Client: The target is a bacterial acylphosphatase: MKAKILQINVIGRVQGVFFREYTRRTAQKLGITGWVKNCPDGSVELMASGTNEQLDALITWLYHGSPNAEVQKVFSKVISPEQTFHSFEITF

The starting binder is: SKLKSIKKEVEELIEKIKNSEVNDEELLDLANDEENVLKSLEKKGLTDKDVPPELLDIMIEFEERLIKKFEEFIKANQ

Co-folded model of the target and the binder:
């Protein structure tokens, strides 16, 4: 199966609650590569590359998030793969 | 306690970053995430016994990564 790339936006109380670190650890456990970052508007953005099954698991987890996060909405969009990721990292 | 040790080390790291010639906003942003979690636990009156061991391990590993990154920045400026 071939990987696809999702651009994901997470809306809620998701900054300052270890959300990026929990996301990084979850993505690594799932075998997903890409990155996660805080956005100026208070949201969190991800770029995630993986199989449909891996990405579905990540999206399901994102609705719960880190223990102190309060996730309201998760938006995702498939993007054309012009990128290759070797790990999953917190970026800025 | 582990929480007390983690808190002391995070506060020292933040102070070192602020006082150094290395002005790494990204590193400070990450350290602030951990400090905010620690402040939340303290506000709730939670101690080592109240915190899942997994969370303590995550906090320790995260802090070690930040300290290593800071030390690498300091060496690069020598």
């Amino acid at each position: 199966m071939k990987a696809k790339i999702l651009q994901i936006n997470v809306i809620g109380r998701v900054q300052g609650v270890f959300f990026r670190e929990y996301t990084r650890r979850t993505a690594q456990k799932l075998g997903i590569t890409g990155w996660v970052k805080n956005c100026p508007d208070g949201s969190v953005e991800l770029m995630a590359s993986g199989t449909n099954e891996q990405l579905d698991a990540l999206i399901t987890w994102l609705y719960h998030g880190s223990p102190n996060a309060e996730v309201q909405k998760v938006f995702s969009k498939v993007i054309s793969p012009e990128q290759t990721f070797h790990s999953f990292e917190i970026t800025f | 306690s582990k929480l007390k040790s983690i808190k002391k080390e995070v506060e020292e790291l933040i102070e070192k970053i602020k006082n150094s010639e290395v002005n790494d906003e990204e590193l400070l942003d990450l350290a602030n995430d951990e400090e905010n979690v620690l402040k939340s636990l303290e506000k709730k009156g939670l101690t080592d016994k109240d915190v899942p061991p997994e969370l303590l391990d995550i906090m320790i590993e995260f802090e070690e990564r930040l300290i290593k990154k800071f030390e690498e920045f300091i060496k690069a400026n020598q």

Consultant: Every structure and outcome here comes from computational prediction, not from measurement.

Client: What does D24S do to the binder?

Consultant: Predicted affinity is essentially unchanged. Neither aspartate nor serine at this loop position keeps a steady hold on the target, so the starting design remains the running best.

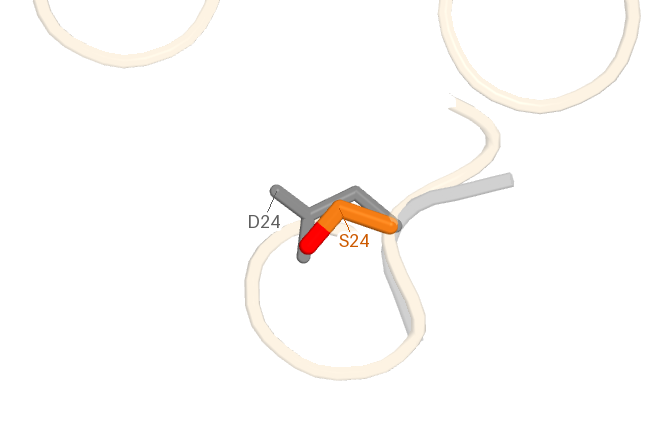
Binder change D24S, with no target residue near enough to draw; close-ups show old side chains in gray, new ones in orange and target residues in blue. The close-ups each come from a single predicted structure, whose polar contacts are dashed; the text goes by what most predictions agree on, which may be fewer bonds.

Client: What about S40T with F62L?

Consultant: Predicted binding is much weaker. In the binder's third helix, F62 lies against target F18 and E21, while leucine reaches only F18. In the second helix, T40 loses serine's faint touch on target N68. The lost aromatic face may matter more, but the changes are not separated.

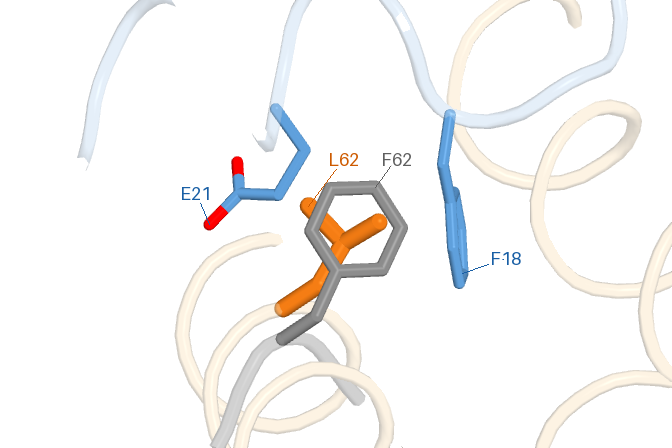
Binder change F62L with target F18 and E21.

Client: And F62H alone?

Consultant: It is expected to hurt badly, and the binder has no reliable placement. Histidine keeps a ring but is smaller and more polar, so it may replace phenylalanine poorly against target F18 and E21 in these surroundings.

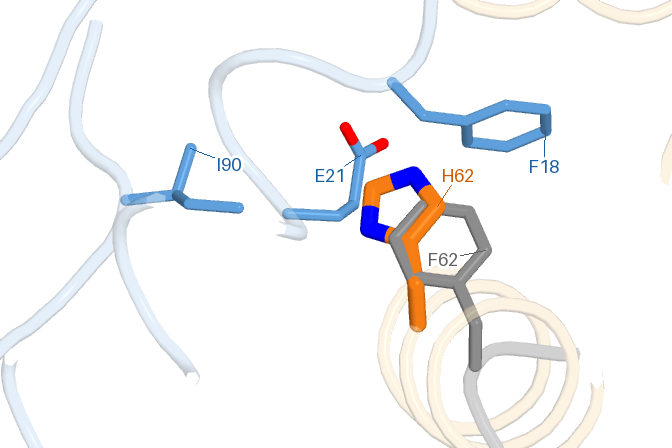
Binder change F62H with target F18, E21 and I90.

Client: How does V37Y fare?

Consultant: It is a far poorer predicted binder. V37, in the second helix, nestles against target loop residues V17 and F18. With tyrosine the binding arrangement becomes uncertain, plausibly because the ring needs more room than this spot offers.

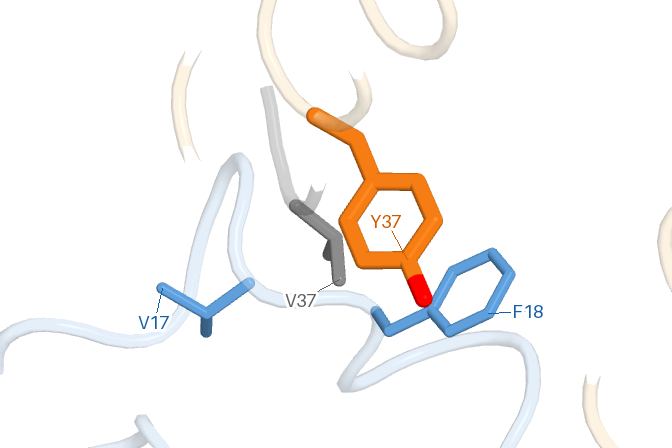
Binder change V37Y, overlaid on the earlier design's pose, with target V17 and F18.

Client: What happens with D29E and E34L?

Consultant: Predicted affinity is lower. Binder E29 keeps aspartate's salt bridge to target R20 and also reaches F92, but L34 only grazes target F18, where glutamate rested against it. Binder L30 also leaves target I90 and F92. New contacts from binder E54 and L55 apparently do not compensate.

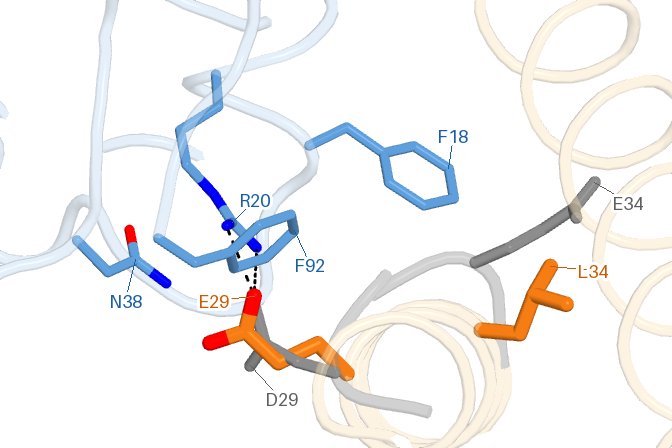
Binder changes D29E and E34L with target F18, R20, N38 and F92.

Client: What about E25Q?

Consultant: This change is expected to help, and the variant becomes the running best. Binder E25, in the second helix, has no steady partner, and glutamine just brushes target F92. Elsewhere, binder N36 gains a hydrogen bond to the target's G16 backbone and D29 settles against R20, while some contacts of binder L30 and R65 disappear. Removing a charge may let the helix sit differently.

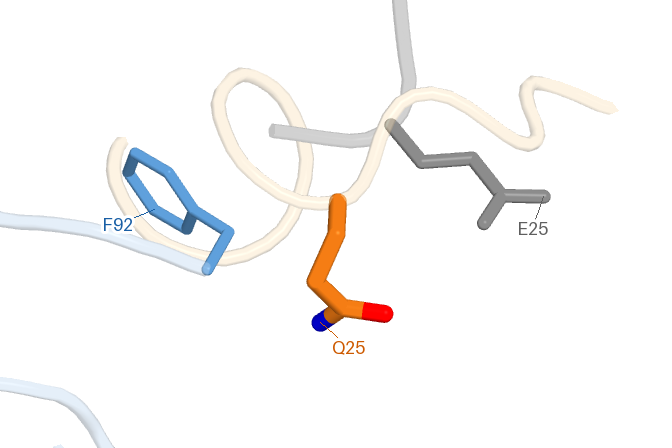
Binder change E25Q with target F92.

Client: And S40D, M59L and F73Y together?

Consultant: Predicted binding is weaker. Locally little moves: binder position 40 still grazes target N68, position 59 still meets F18, and position 73 stays off the interface. However, binder D33 loses its hydrogen bond and packing with target G16. That could explain the drop, though no single change can be blamed.

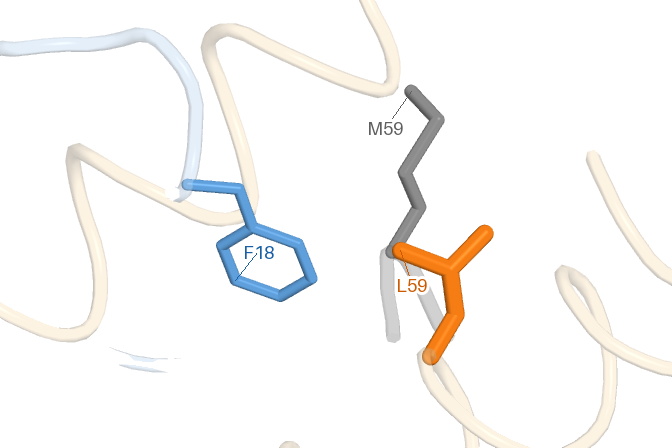
Binder change M59L with target F18.

Client: What does S40D do when paired with I58F?

Consultant: Predicted affinity is higher, making this the running best. Binder D40 now forms a salt bridge with R13 on a target strand. F58, in the third helix, meets the same target residues as isoleucine, F18, E21, Y22 and R25, perhaps covering them better with its broad ring. Binder D33 also gains a hydrogen bond to the F18 backbone. D40 makes no such bridge in the previous variant, so its role seems to depend on context.

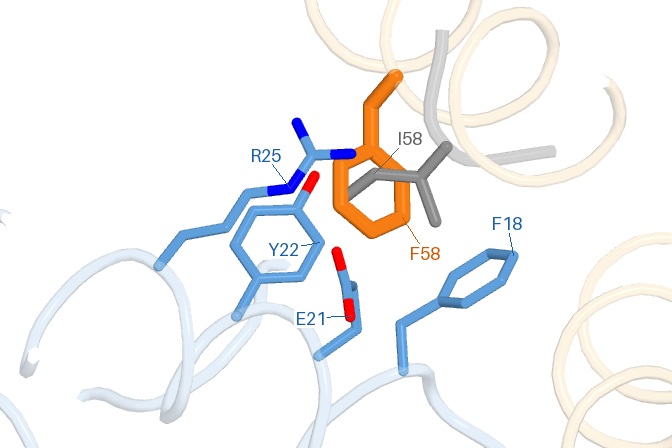
Binder change I58F with target F18, E21, Y22 and R25.

Client: How about D33F with D40F?

Consultant: The pair is expected to hurt greatly, leaving no dependable model of the complex. Binder D33 accepts hydrogen bonds from the target backbone at G16 and F18 and pairs with R20, while D40 pairs with R13. Phenylalanine can supply none of these polar interactions.

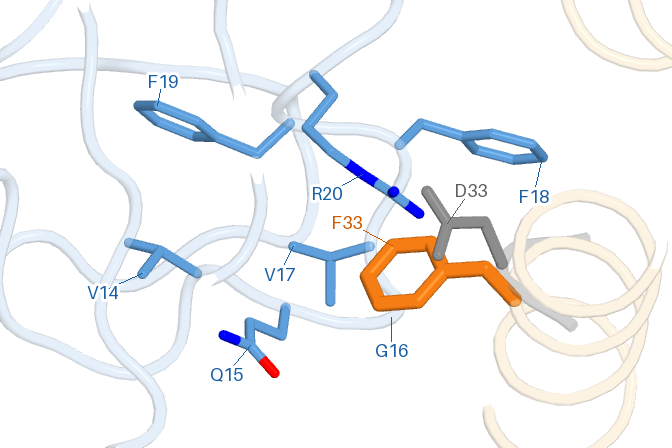
Binder change D33F, overlaid on the earlier design's pose, with target residues V14 through R20.

Client: What about N36L with V37Y?

Consultant: Predicted binding is far weaker, with no trustworthy placement. Leucine cannot make the side-chain hydrogen bond that binder N36 offers the target's G16 backbone. Tyrosine at 37 already does similar damage alone, so this says little about leucine.

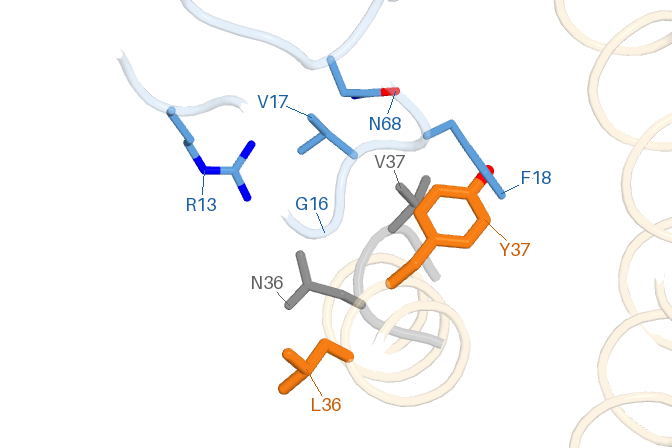
Binder changes N36L and V37Y, overlaid on the earlier design's pose, with target R13, G16, V17, F18 and N68.

Client: And E26S, D29L and F62M?

Consultant: That gives a much poorer predicted binder, whose position is unresolved. Serine shortens a side chain resting on target F92, leucine removes a charge paired with R20, and methionine replaces the ring against F18 and E21. Any of these could contribute.

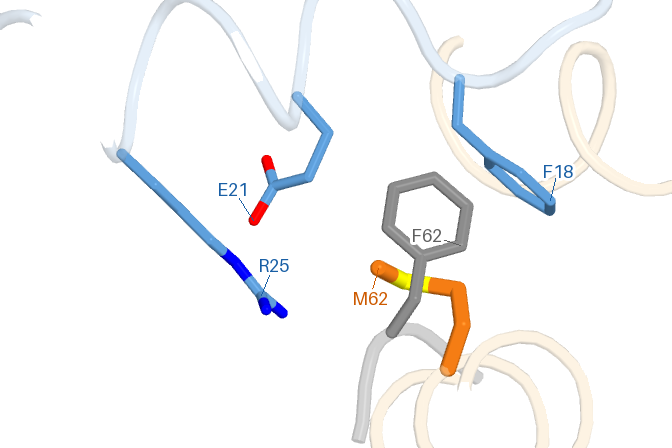
Binder change F62M with target F18, E21 and R25.

Client: What do L30F and D33Y do?

Consultant: Predicted affinity falls sharply, and no clear binding arrangement emerges. Binder L30 lies against target I90 and F92, where a ring might crowd. More suggestively, an aromatic residue again displaces the D33 carboxylate that holds the target's loop backbone and R20.

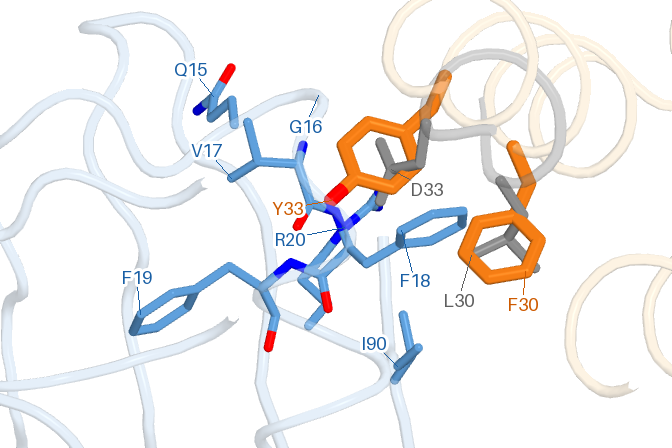
Binder changes L30F and D33Y, overlaid on the earlier design's pose, with target Q15 through R20 and I90.

Client: What about F62Q?

Consultant: It is expected to hurt severely, and the binder cannot be placed with confidence. Trading the ring for a polar amide presumably removes too much packing against target F18 and E21 in this design.

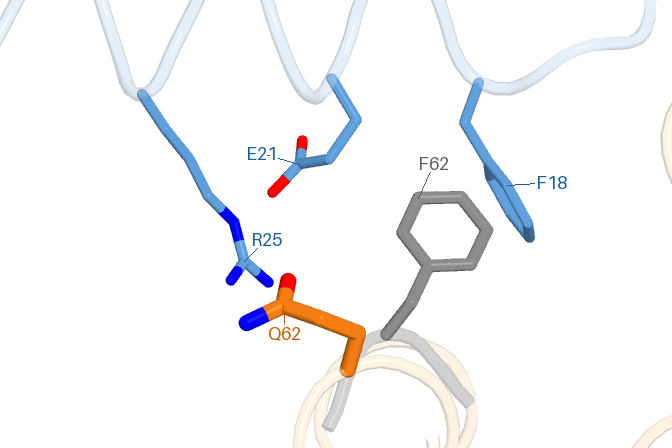
Binder change F62Q, overlaid on the earlier design's pose, with target F18, E21 and R25.

Client: And F62Q together with E34N and L55F?

Consultant: This is a better predicted binder, and it becomes the running best. Binder Q62 and N34 both lie against target F18. F55, in the third helix, rests on target P67, whereas leucine only skimmed Y22 and N68. Binder V37 also reaches target N68. Since F62Q alone is so costly, one or both companions evidently alter what position 62 needs, perhaps by adding support at P67.

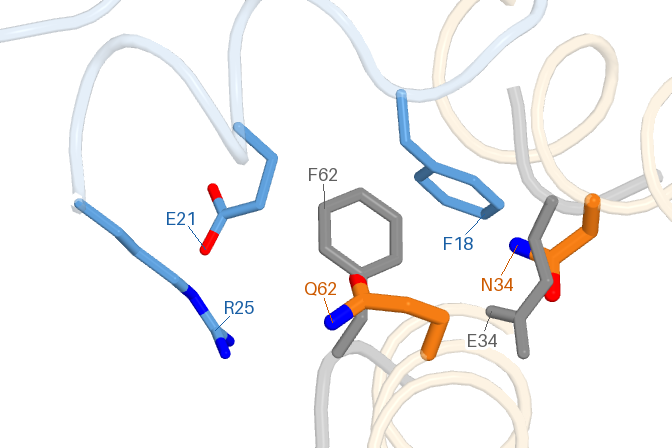
Binder changes F62Q and E34N with target F18, E21 and R25.

Client: What does N36G do?

Consultant: Predicted binding is about as strong, and the running best stays. Glycine gives up the hydrogen bond to the target's G16 backbone and only grazes R13 and G16. Binder D33 regains its bond to the F18 backbone, which may offset the loss.

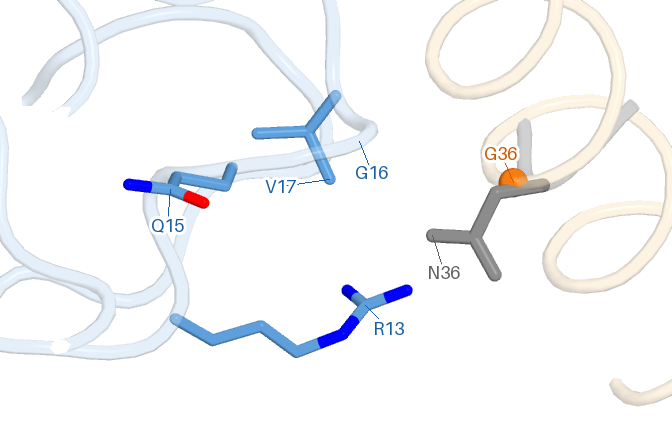
Binder change N36G with target R13, Q15, G16 and V17.

Client: How do N34L and F55L fare?

Consultant: Predicted affinity is lower. The leucines keep the same target partners, F18 and P67 respectively. But binder D33 loses its R20 salt bridge and shifts its backbone bond from G16 to F18, and binder M59 leaves F18. Keeping local contacts seemingly does not guarantee the wider fit.

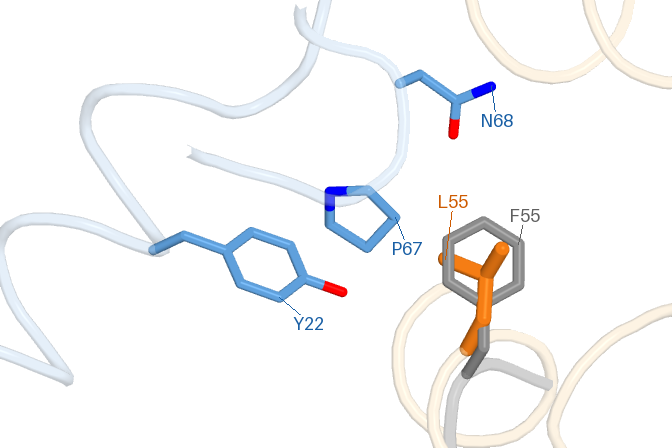
Binder change F55L with target Y22, P67 and N68.

Client: What about V37Y, E61D and Q62E?

Consultant: Predicted binding is much weaker, with no settled placement. Tyrosine again replaces the compact valine beside target V17 and F18, which may suffice. Aspartate also shortens binder 61's reach toward target R25, and E62 puts a negative charge near target E21.

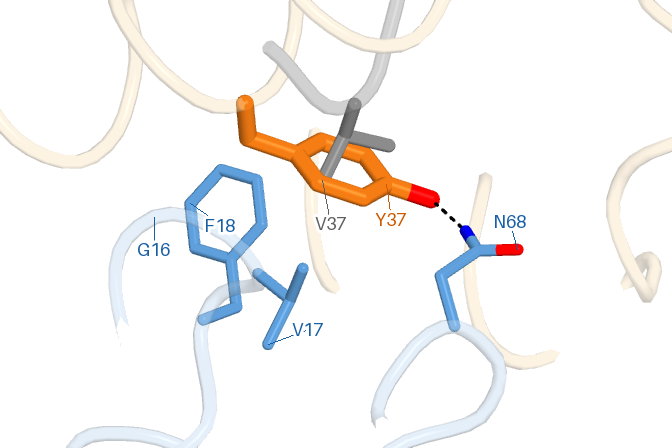
Binder change V37Y with target G16, V17, F18 and N68.

Client: Which design is best overall?

Consultant: The one carrying E25Q, E34N, S40D, L55F, I58F and F62Q. Its predicted affinity is far higher than the starting design's, and its interface is modelled with confidence.

Its sequence is: SKLKSIKKEVEELIEKIKNSEVNDQELLDLANDNENVLKDLEKKGLTDKDVPPEFLDFMIEQEERLIKKFEEFIKANQ

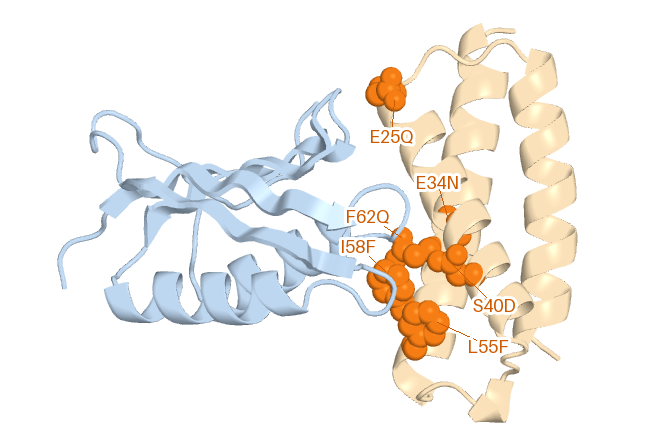
The whole final complex, with the target in pale blue, the binder in pale orange and side chains that differ from the start as orange spheres.

Client: What does this target want from a binder?

Consultant: The predictions favor enclosing target F18 between two helices, using binder positions 33, 34, 37, 58, 59 and 62. They favor a compact hydrophobic residue at 37 and aspartate at 33, where it can hold both the target's loop backbone and R20. Acidic side chains at binder 29, 40 and 61 complement target R20, R13 and R25, while binder R65 pairs with target E21.

The favored combinations put phenylalanine at binder 58, against the target's helix, and at 55, against P67, though neither is tested alone. Neutral glutamine is preferred to glutamate at binder 25, near target F92, and position 36 tolerates glycine. Position 62 favors phenylalanine unless its surroundings change too, as when glutamine comes with N34 and F55.

The predictions argue against tyrosine at binder 37 and, less directly, against aromatic residues at 33 or leucine at 34, which appear only alongside other changes.